The target was a DUF413 domain-containing protein from Zooshikella.

Target sequence: MSTATLSQSFNTVKRFFDDVHFPYGFQRSGFFSIRESNTLTSIGDALKALSEGSREPQSDEETNFVRVVRGEAAPSTFVEKTWMKYLNKINMEDAYTAVYFDED

Starting nanobody, numbered sequentially like the target: EVQLVESGGGLVQPGGSLRLSCAASGGTFIAYVIGWFRQAPGKEREFVAAIGWSDGDTAYADSVKGRFTISADNSKNTAYLQMNSLKPEDTAVYYCAKIFLGKKADWGQGTLVTVSS

Predicted structure:
């Protein structure tokens, strides 16, 4: 039995925002449902850290999430599907400006 | 570490076709957008096409719409750029890059495409 019931997966102290891609918030963008927007806001900081590798997974849910982001498993949970939807959207928008990422 | 290797460049006549490949090692594309970019001599690197591998969404520069097609093959960890109806102005070094969370793009060494008679 995992210890997941004693500690909440995706714990974070900060709400998550992305004013660059969503200056009026996730919900008002028209791309995310209320539930998706709440998920991103409440745990997106943890999801980002896990995706970047700056936070190590500490539960089965987090470990599976990292596998999904790495392409080792298909997204299956609501959290995983929501995050993959967010990533695809912002990374596609950033593709148009990628040539400028290396500004001196 | 994900490494990207471009291939498939070469010399081709105007109106011809060429398929470029962007192979990833050490990871997969599912969490990234893979983009193709090009740089002609004396010009700035410019966006050509991108694909969101998990949802299949694509984007193209206006100059290549209708002529170029980007695709991905999960089983080979490879993205492709099919270039049809090639013109001399498509001559450039073509680069692929991964796009992830605003991180600095990891550029490969590029593959030269020359379109001339």
């Amino acid at each position: 039995m995992s210890t997941a019931t004693l500690s909440q997966s995706f714990n974070t102290v900060k709400r998550f925002f992305d004013d660059v891609h969503f200056p009026y918030g996730f919900q008002r963008s028209g791309f995310f449902s209320i539930r998706e927007s709440n998920t991103l806001t409440s745990i997106g900081d943890a999801l980002k850290a896990l995706s970047e590798g700056s936070r190590e997974p500490q539960s089965d849910e987090e470990t599976n999430f990292v596998r999904v982001v790495r392409g080792e498993a298909a997204p299956s949970t609501f959290v995983e599907k929501t995050w993959m939807k967010y990533l695809n959207k912002i990374n596609m928008e950033d593709a148009y400006t990628a040539v400028y990422f290396d500004e001196d | 570490e994900v490494q990207l290797v471009e291939s498939g460049g070469g010399l081709v006549q105007p109106g011809g076709s060429l398929r470029l490949s962007c192979a990833a090692s050490g990871g997969t594309f599912i969490a990234y957008v893979i983009g193709w970019f090009r740089q002609a001599p004396g010009k700035e690197r410019e966006f050509v096409a991108a694909i969101g591998w998990s949802d299949g969404d694509t984007a193209y520069a206006d100059s290549v719409k209708g002529r170029f097609t980007i695709s991905a093959d999960n089983s080979k960890n490879t993205a492709y750029l099919q270039m049809n109806s090639l013109k001399p102005e498509d001559t450039a070094v073509y680069y692929c890059a991964k796009i992830f969370l605003g991180k600095k793009a990891d550029w490969g060494q590029g593959t030269l495409v020359t379109v001339s008679s």

All structures and binding effects described here were inferred by computation, not observed in experiments.

The first design combined V33L in CDR1 with F100M in CDR3, and its binding was predicted to be far poorer than that of the starting nanobody. V33 had rested against the target's N91 and M92, and F100 against its S51, V69 and L87. The variant could not be placed reliably, so neither the longer leucine nor the loss of the aromatic ring could be singled out.

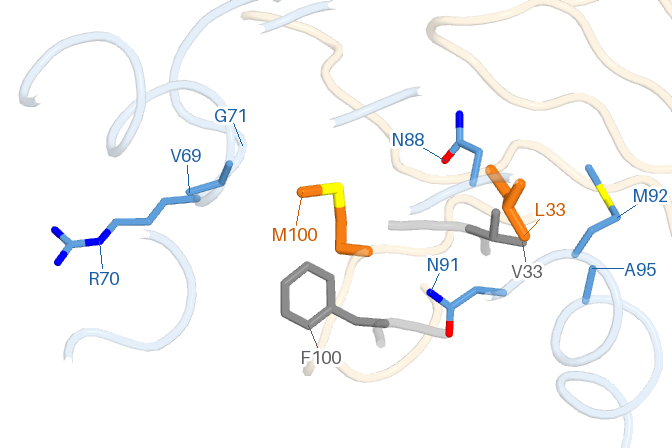
V33L and F100M near target V69, N91 and M92, with old side chains in gray, new ones in orange and target residues in blue. These views use one predicted model apiece and draw its polar contacts as dashes; only those that persist from model to model count as bonds in the text.

Following F29S in CDR1, the modelled complex was about as stable as before. F29 had made no lasting contact, whereas serine touched the target's R70 and hydrogen-bonded to the backbone of its V69. Other contacts shifted, with binder A31 leaving V69 and F100 leaving target S51, which may have offset the new bond. The starting nanobody was retained.

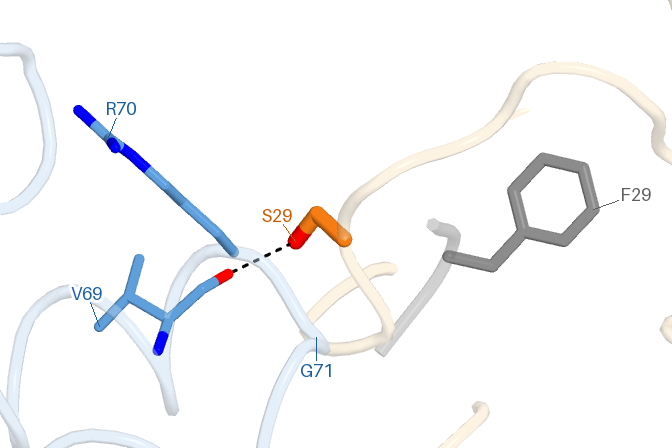
F29S beside target V69, R70 and G71.

With G52S in CDR2, the binder appeared in the prediction to match the starting nanobody. Glycine had grazed the target's M92, and serine only added a similarly faint contact with its N88. The small side chain seemed tolerated but of little use, and was not kept.

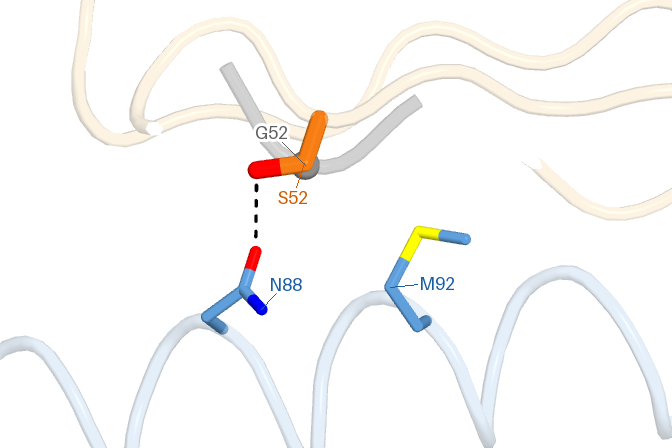
G52S beside target N88 and M92.

The A105P variant was predicted to bind more tightly than the starting nanobody. Alanine at this CDR3 position had no steady partner, but proline lay against the target's A98 and F101, and binder K104 also reached F101. The proline ring probably suited this nonpolar patch and may also have stiffened the loop. This became the best design so far.

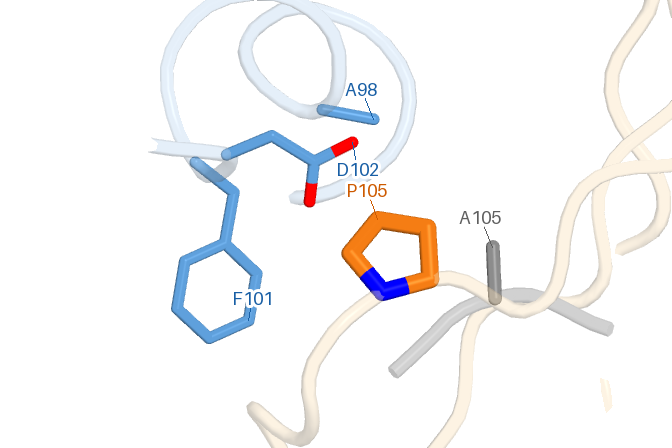
A105P beside target A98, F101 and D102.

According to the prediction, I51W in CDR2 together with I99H in CDR3 made the binder much worse at holding the target. I51 had only brushed the target's M92, while I99 had sat against its N91, D94 and A95. No dependable binding arrangement emerged. Tryptophan may have been too bulky or histidine too polar, but their effects could not be separated.

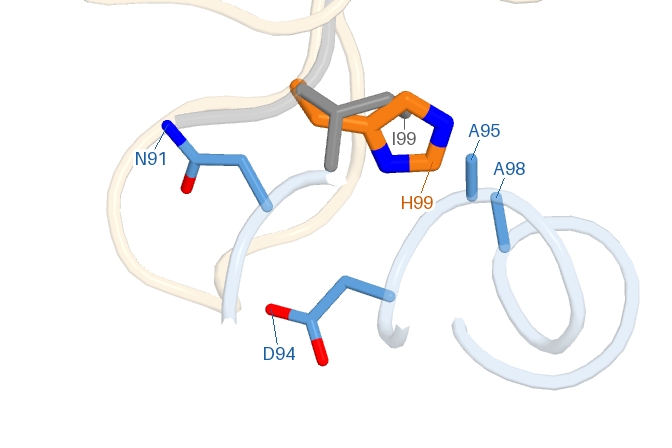
I99H near target N91, D94, A95 and A98, with the variant laid onto the earlier design's pose.

When I30Y in CDR1 was paired with the reversion P105A, binding was likely to be far poorer than in the best design so far. I30 had contacted the target's R70 and G71, whereas tyrosine met its A74 and P75. Alanine gave up the proline's contacts with target A98 and F101. Undoing a favorable mutation plausibly explained part of the decline, and the large tyrosine may have added to it.

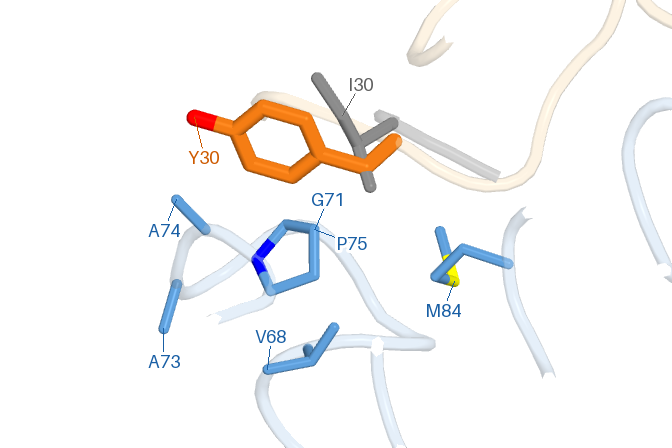
I30Y near target G71, A74 and P75, with the old binder laid onto the new pose.

Following I30A in CDR1 and D55T in CDR2, the complex was computed to be more stable. Alanine traded the isoleucine's contacts with target R70 and G71 for light touches along V68 to G71 and M84. Threonine, like aspartate, lay against target N88 and hydrogen-bonded to it. Binder A31 also gained a contact with M84, and binder D57 a hydrogen bond to N88. A smaller residue 30 may have let the loops settle closer, although the credit belonged to the pair. Both mutations were carried forward.

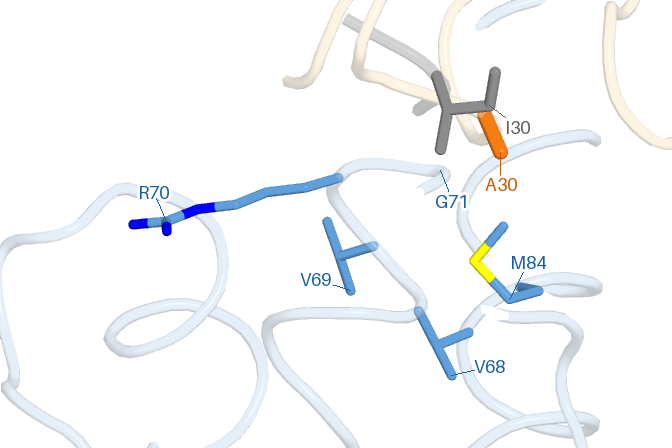
I30A beside target V68, V69, R70, G71 and M84.

With S54N in CDR2 and L101Y in CDR3, the binder was predicted to fall far short of the best design so far. Asparagine lost the serine's faint contact with target M84. Tyrosine kept the backbone hydrogen bond to target N91 but lay against I90 instead of L87, and binder F100 lost its contact with target V69. This suggested that the larger ring had disturbed CDR3, though S54N could have contributed.

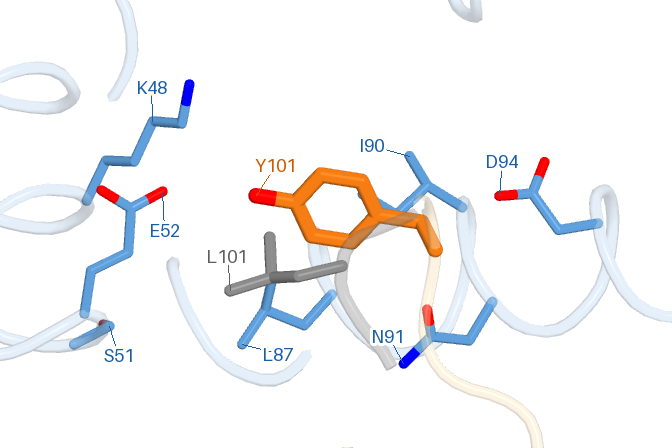
L101Y among target residues including L87, I90 and N91.

The variant carrying A30G and I99F was expected to bind more tightly than the best design so far. Glycine still skimmed target V69 to G71, while the neighboring binder A31 gained a backbone-to-backbone hydrogen bond with V69. Phenylalanine kept the isoleucine's contacts with target N91, D94 and A95, extended to A98 and formed a backbone hydrogen bond to N91. Binder K104, P105 and W107 each lost a contact, but a more flexible CDR1 and broader coverage of the target helix may together have outweighed this. Both mutations were kept.

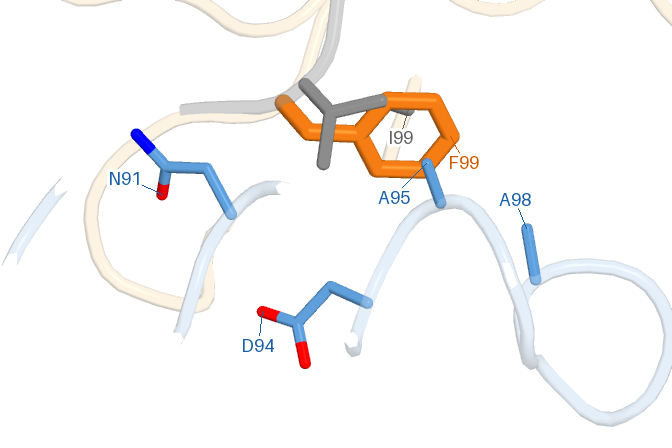
I99F beside target N91, D94, A95 and A98.

According to the prediction, V33L with F100T left the binder far less able to hold the target. V33 had contacted target N91 and M92, and F100 target S51 and V69, but the variant had no reliable placement. As in the first design, a longer residue 33 coincided with loss of the ring at 100, leaving the cause unresolved.

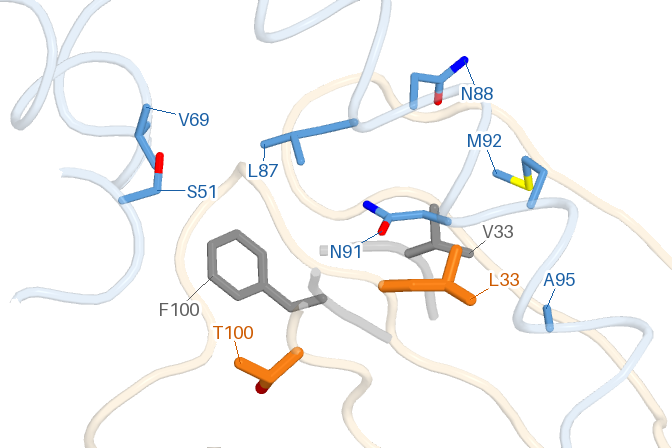
V33L and F100T near target S51, V69, N91 and M92.

When G30F and F100G were made, the expected binding was much poorer. The new phenylalanine contacted target R70 and G71, but binder A31 lost its backbone bond to V69. Glycine at 100 left target S51 and V69 and only grazed N91, while binder F99 and L101 each lost a side-chain contact. Added bulk in CDR1 and a gap in CDR3 were both plausible causes.

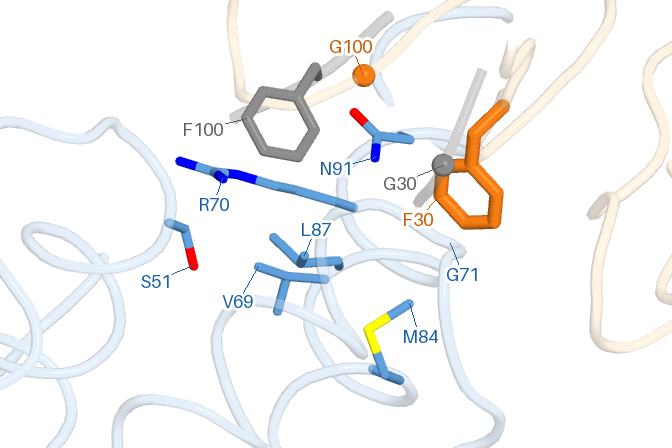
G30F and F100G near target S51, V69, R70, G71 and N91.

Following Y32F in CDR1 and L101D, the predicted complex was far less stable. Either ring at 32 made only slight contact with target N91. Leucine had lain against target K48, E52 and L87. Aspartate kept the contacts with K48 and L87 and the backbone bond to N91, and added a salt bridge and backbone bond to K48, yet it placed a negative charge near E52. Repulsion and the cost of shielding a charge from water may have outweighed these gains, though binder T28 also lost its hydrogen bond to the target's R70 backbone.

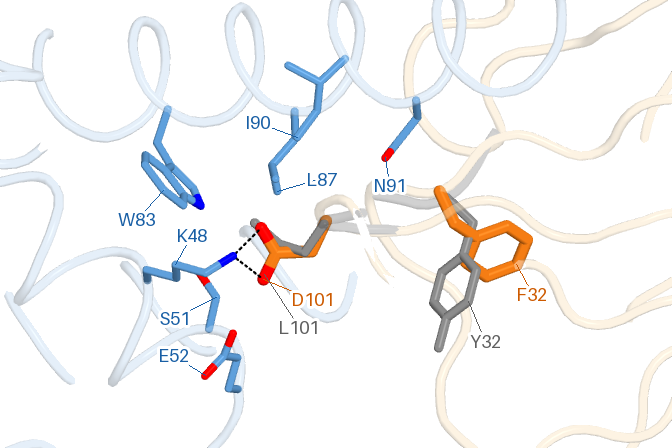
L101D and Y32F near target K48, E52, L87 and N91.

With A31F in CDR1, the modelled binder underperformed the best design so far. Alanine had nestled against target M84 and L87, with backbone hydrogen bonds to V69 and N91. Phenylalanine contacted V68, V69 and M84 but lost L87 and the bond to V69, and binder F99 lost its bond to N91. The site seemed better suited to a methyl group than to a ring.

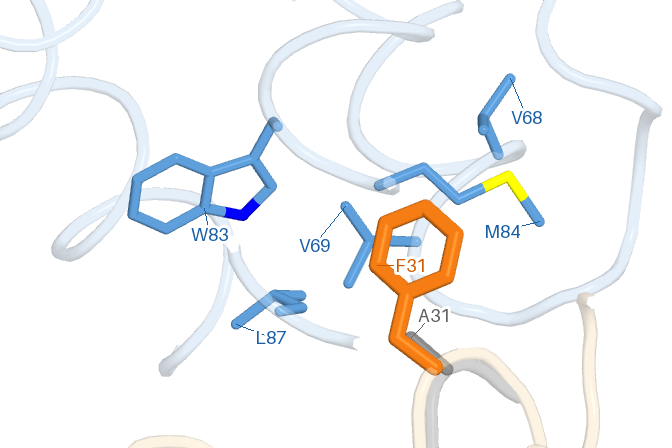
A31F beside target V68, V69, M84 and L87.

The variant with F99Y and G102R, both in CDR3, was predicted to bind much less tightly than the best design so far. Tyrosine retained target D94 and A95 but lost N91 and A98. Glycine had lightly touched target N91 and D94, whereas arginine reached target H21 and F101 and formed a salt bridge with D18. Meanwhile the binder's framework residues F37 and R45 both left target V99, suggesting that the new contacts came at the expense of the overall fit.

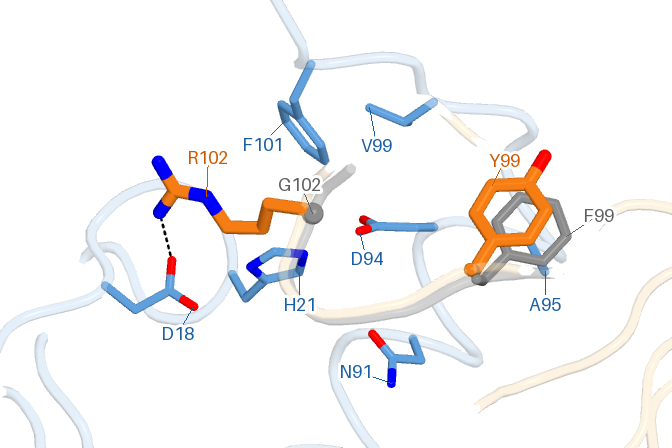
F99Y and G102R near target D18, H21, D94, A95 and F101.

According to the prediction, Y32W with F99Y made the binder worse at holding the target. Tryptophan, like the tyrosine before it, scarcely reached target N91. Y99 contacted target N91, D94 and A95 but lacked A98 and the backbone bond to N91, and binder F37 and R45 again left target V99. These recurring losses pointed to the added hydroxyl at 99, although F99Y was never tested alone.

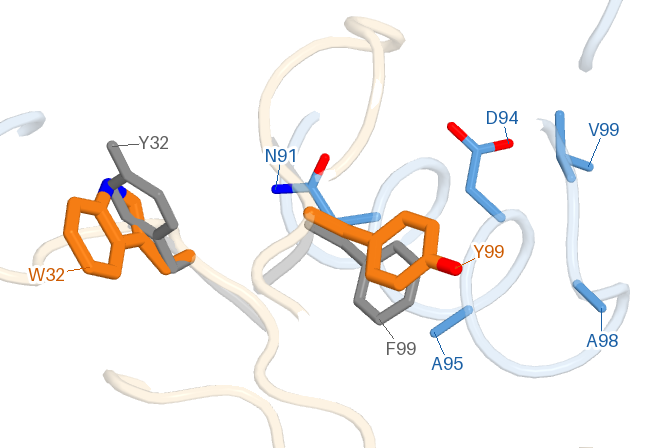
F99Y and Y32W near target N91, D94, A95, A98 and V99.

When A31F was combined with the reversion T55D, binding was likely to be poorer. F31 again exchanged target L87 for V68 and V69, though this time both backbone bonds survived, so loss of the V69 bond could not be the whole explanation for its effect. Aspartate kept the hydrogen bond to target N88 without the threonine's close packing, and binder T28 lost its bond to target R70. Since A31F alone was also unfavorable, the part played by T55D was unclear.

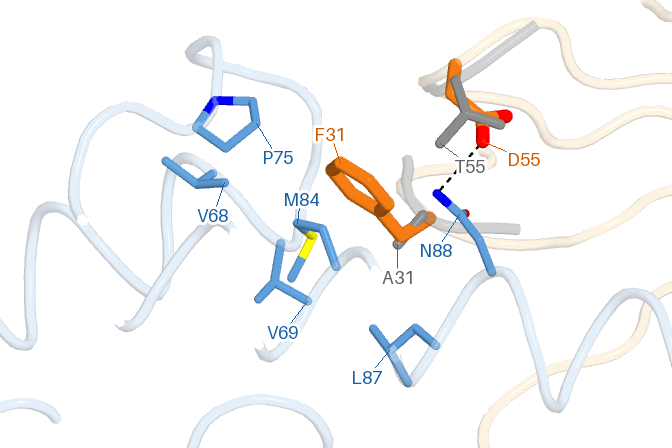
A31F and T55D near target V68, V69, M84, L87 and N88.

Following G102S and K104L in CDR3, the computed complex was about equally stable. Serine turned the glycine's glancing contact with target D94 into a hydrogen bond, while leucine lost the lysine's slight contact with target D102. The effects were either small or offsetting, and neither mutation was kept.

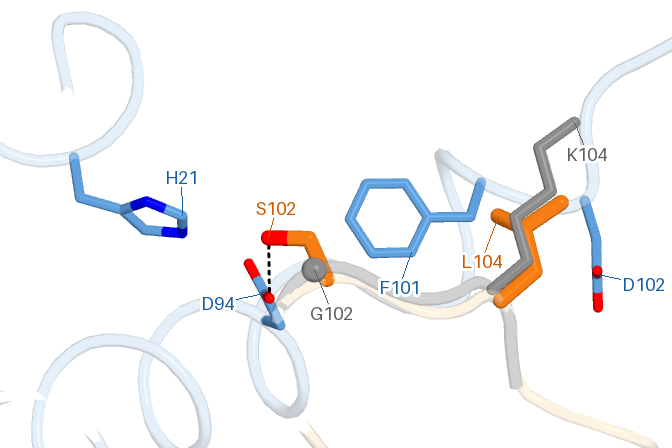
G102S and K104L near target D94, F101 and D102.

With D57N in CDR2, the binder was predicted to roughly equal the best design so far. Both side chains hydrogen-bonded to target N88, suggesting that the negative charge was dispensable. Aspartate was retained.

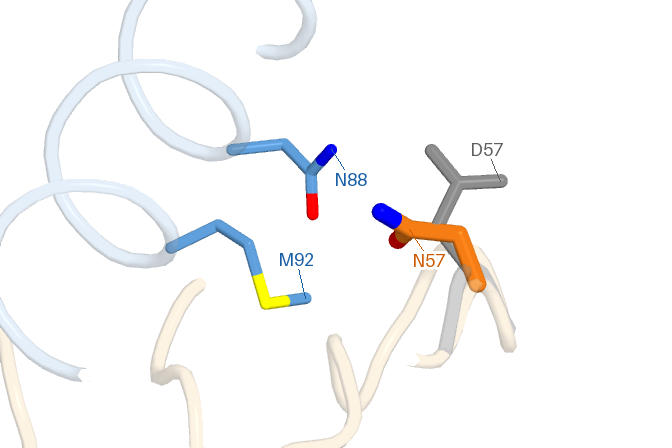
D57N beside target N88 and M92.

The best design overall was the ninth, which differed from the start by I30G, D55T, I99F and A105P. Its interface was modelled with confidence, and it was predicted to bind far better than the starting nanobody.

Final sequence: EVQLVESGGGLVQPGGSLRLSCAASGGTFGAYVIGWFRQAPGKEREFVAAIGWSTGDTAYADSVKGRFTISADNSKNTAYLQMNSLKPEDTAVYYCAKFFLGKKPDWGQGTLVTVSS

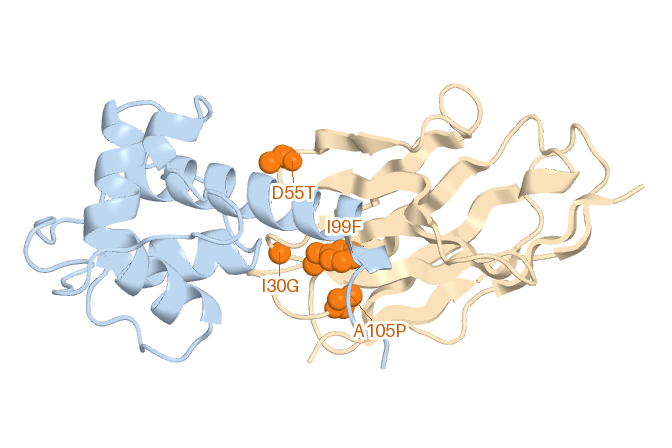
The final complex, with the target in pale blue, the binder in pale orange and side chains that differ from the start as orange spheres.

The predictions favored a binder that covered the target's helical surface from M84 to V99 with well-fitted, largely nonpolar side chains. In CDR3, this meant F99 along target N91 to A98, F100 against S51 and V69, and L101 against K48, E52 and L87, with proline preferred to alanine at 105. Binder V33 covered target N91 and M92, while framework residues F37, R45, F47 and W107 covered A95, Y96, A98 and V99 between them. CDR1 fared best with small residues at 30 and 31, and with hydrogen bonds from T28 and A31 to the target backbone at R70 and V69. In CDR2, short polar side chains at 55 and 57 suited target N88, which also accepted a neutral partner at 57, and the backbones of binder residues 31, 99 and 101 all bonded to target N91.

The predictions disfavored a bulky ring at binder position 31. On the weaker evidence of paired mutations, they also argued against rings at 30, leucine at 33, polar rings at 99, removal of the ring at 100, and tyrosine or aspartate at 101. An extra hydrogen bond or salt bridge was no guarantee of better predicted binding, particularly when the surrounding fit was disturbed.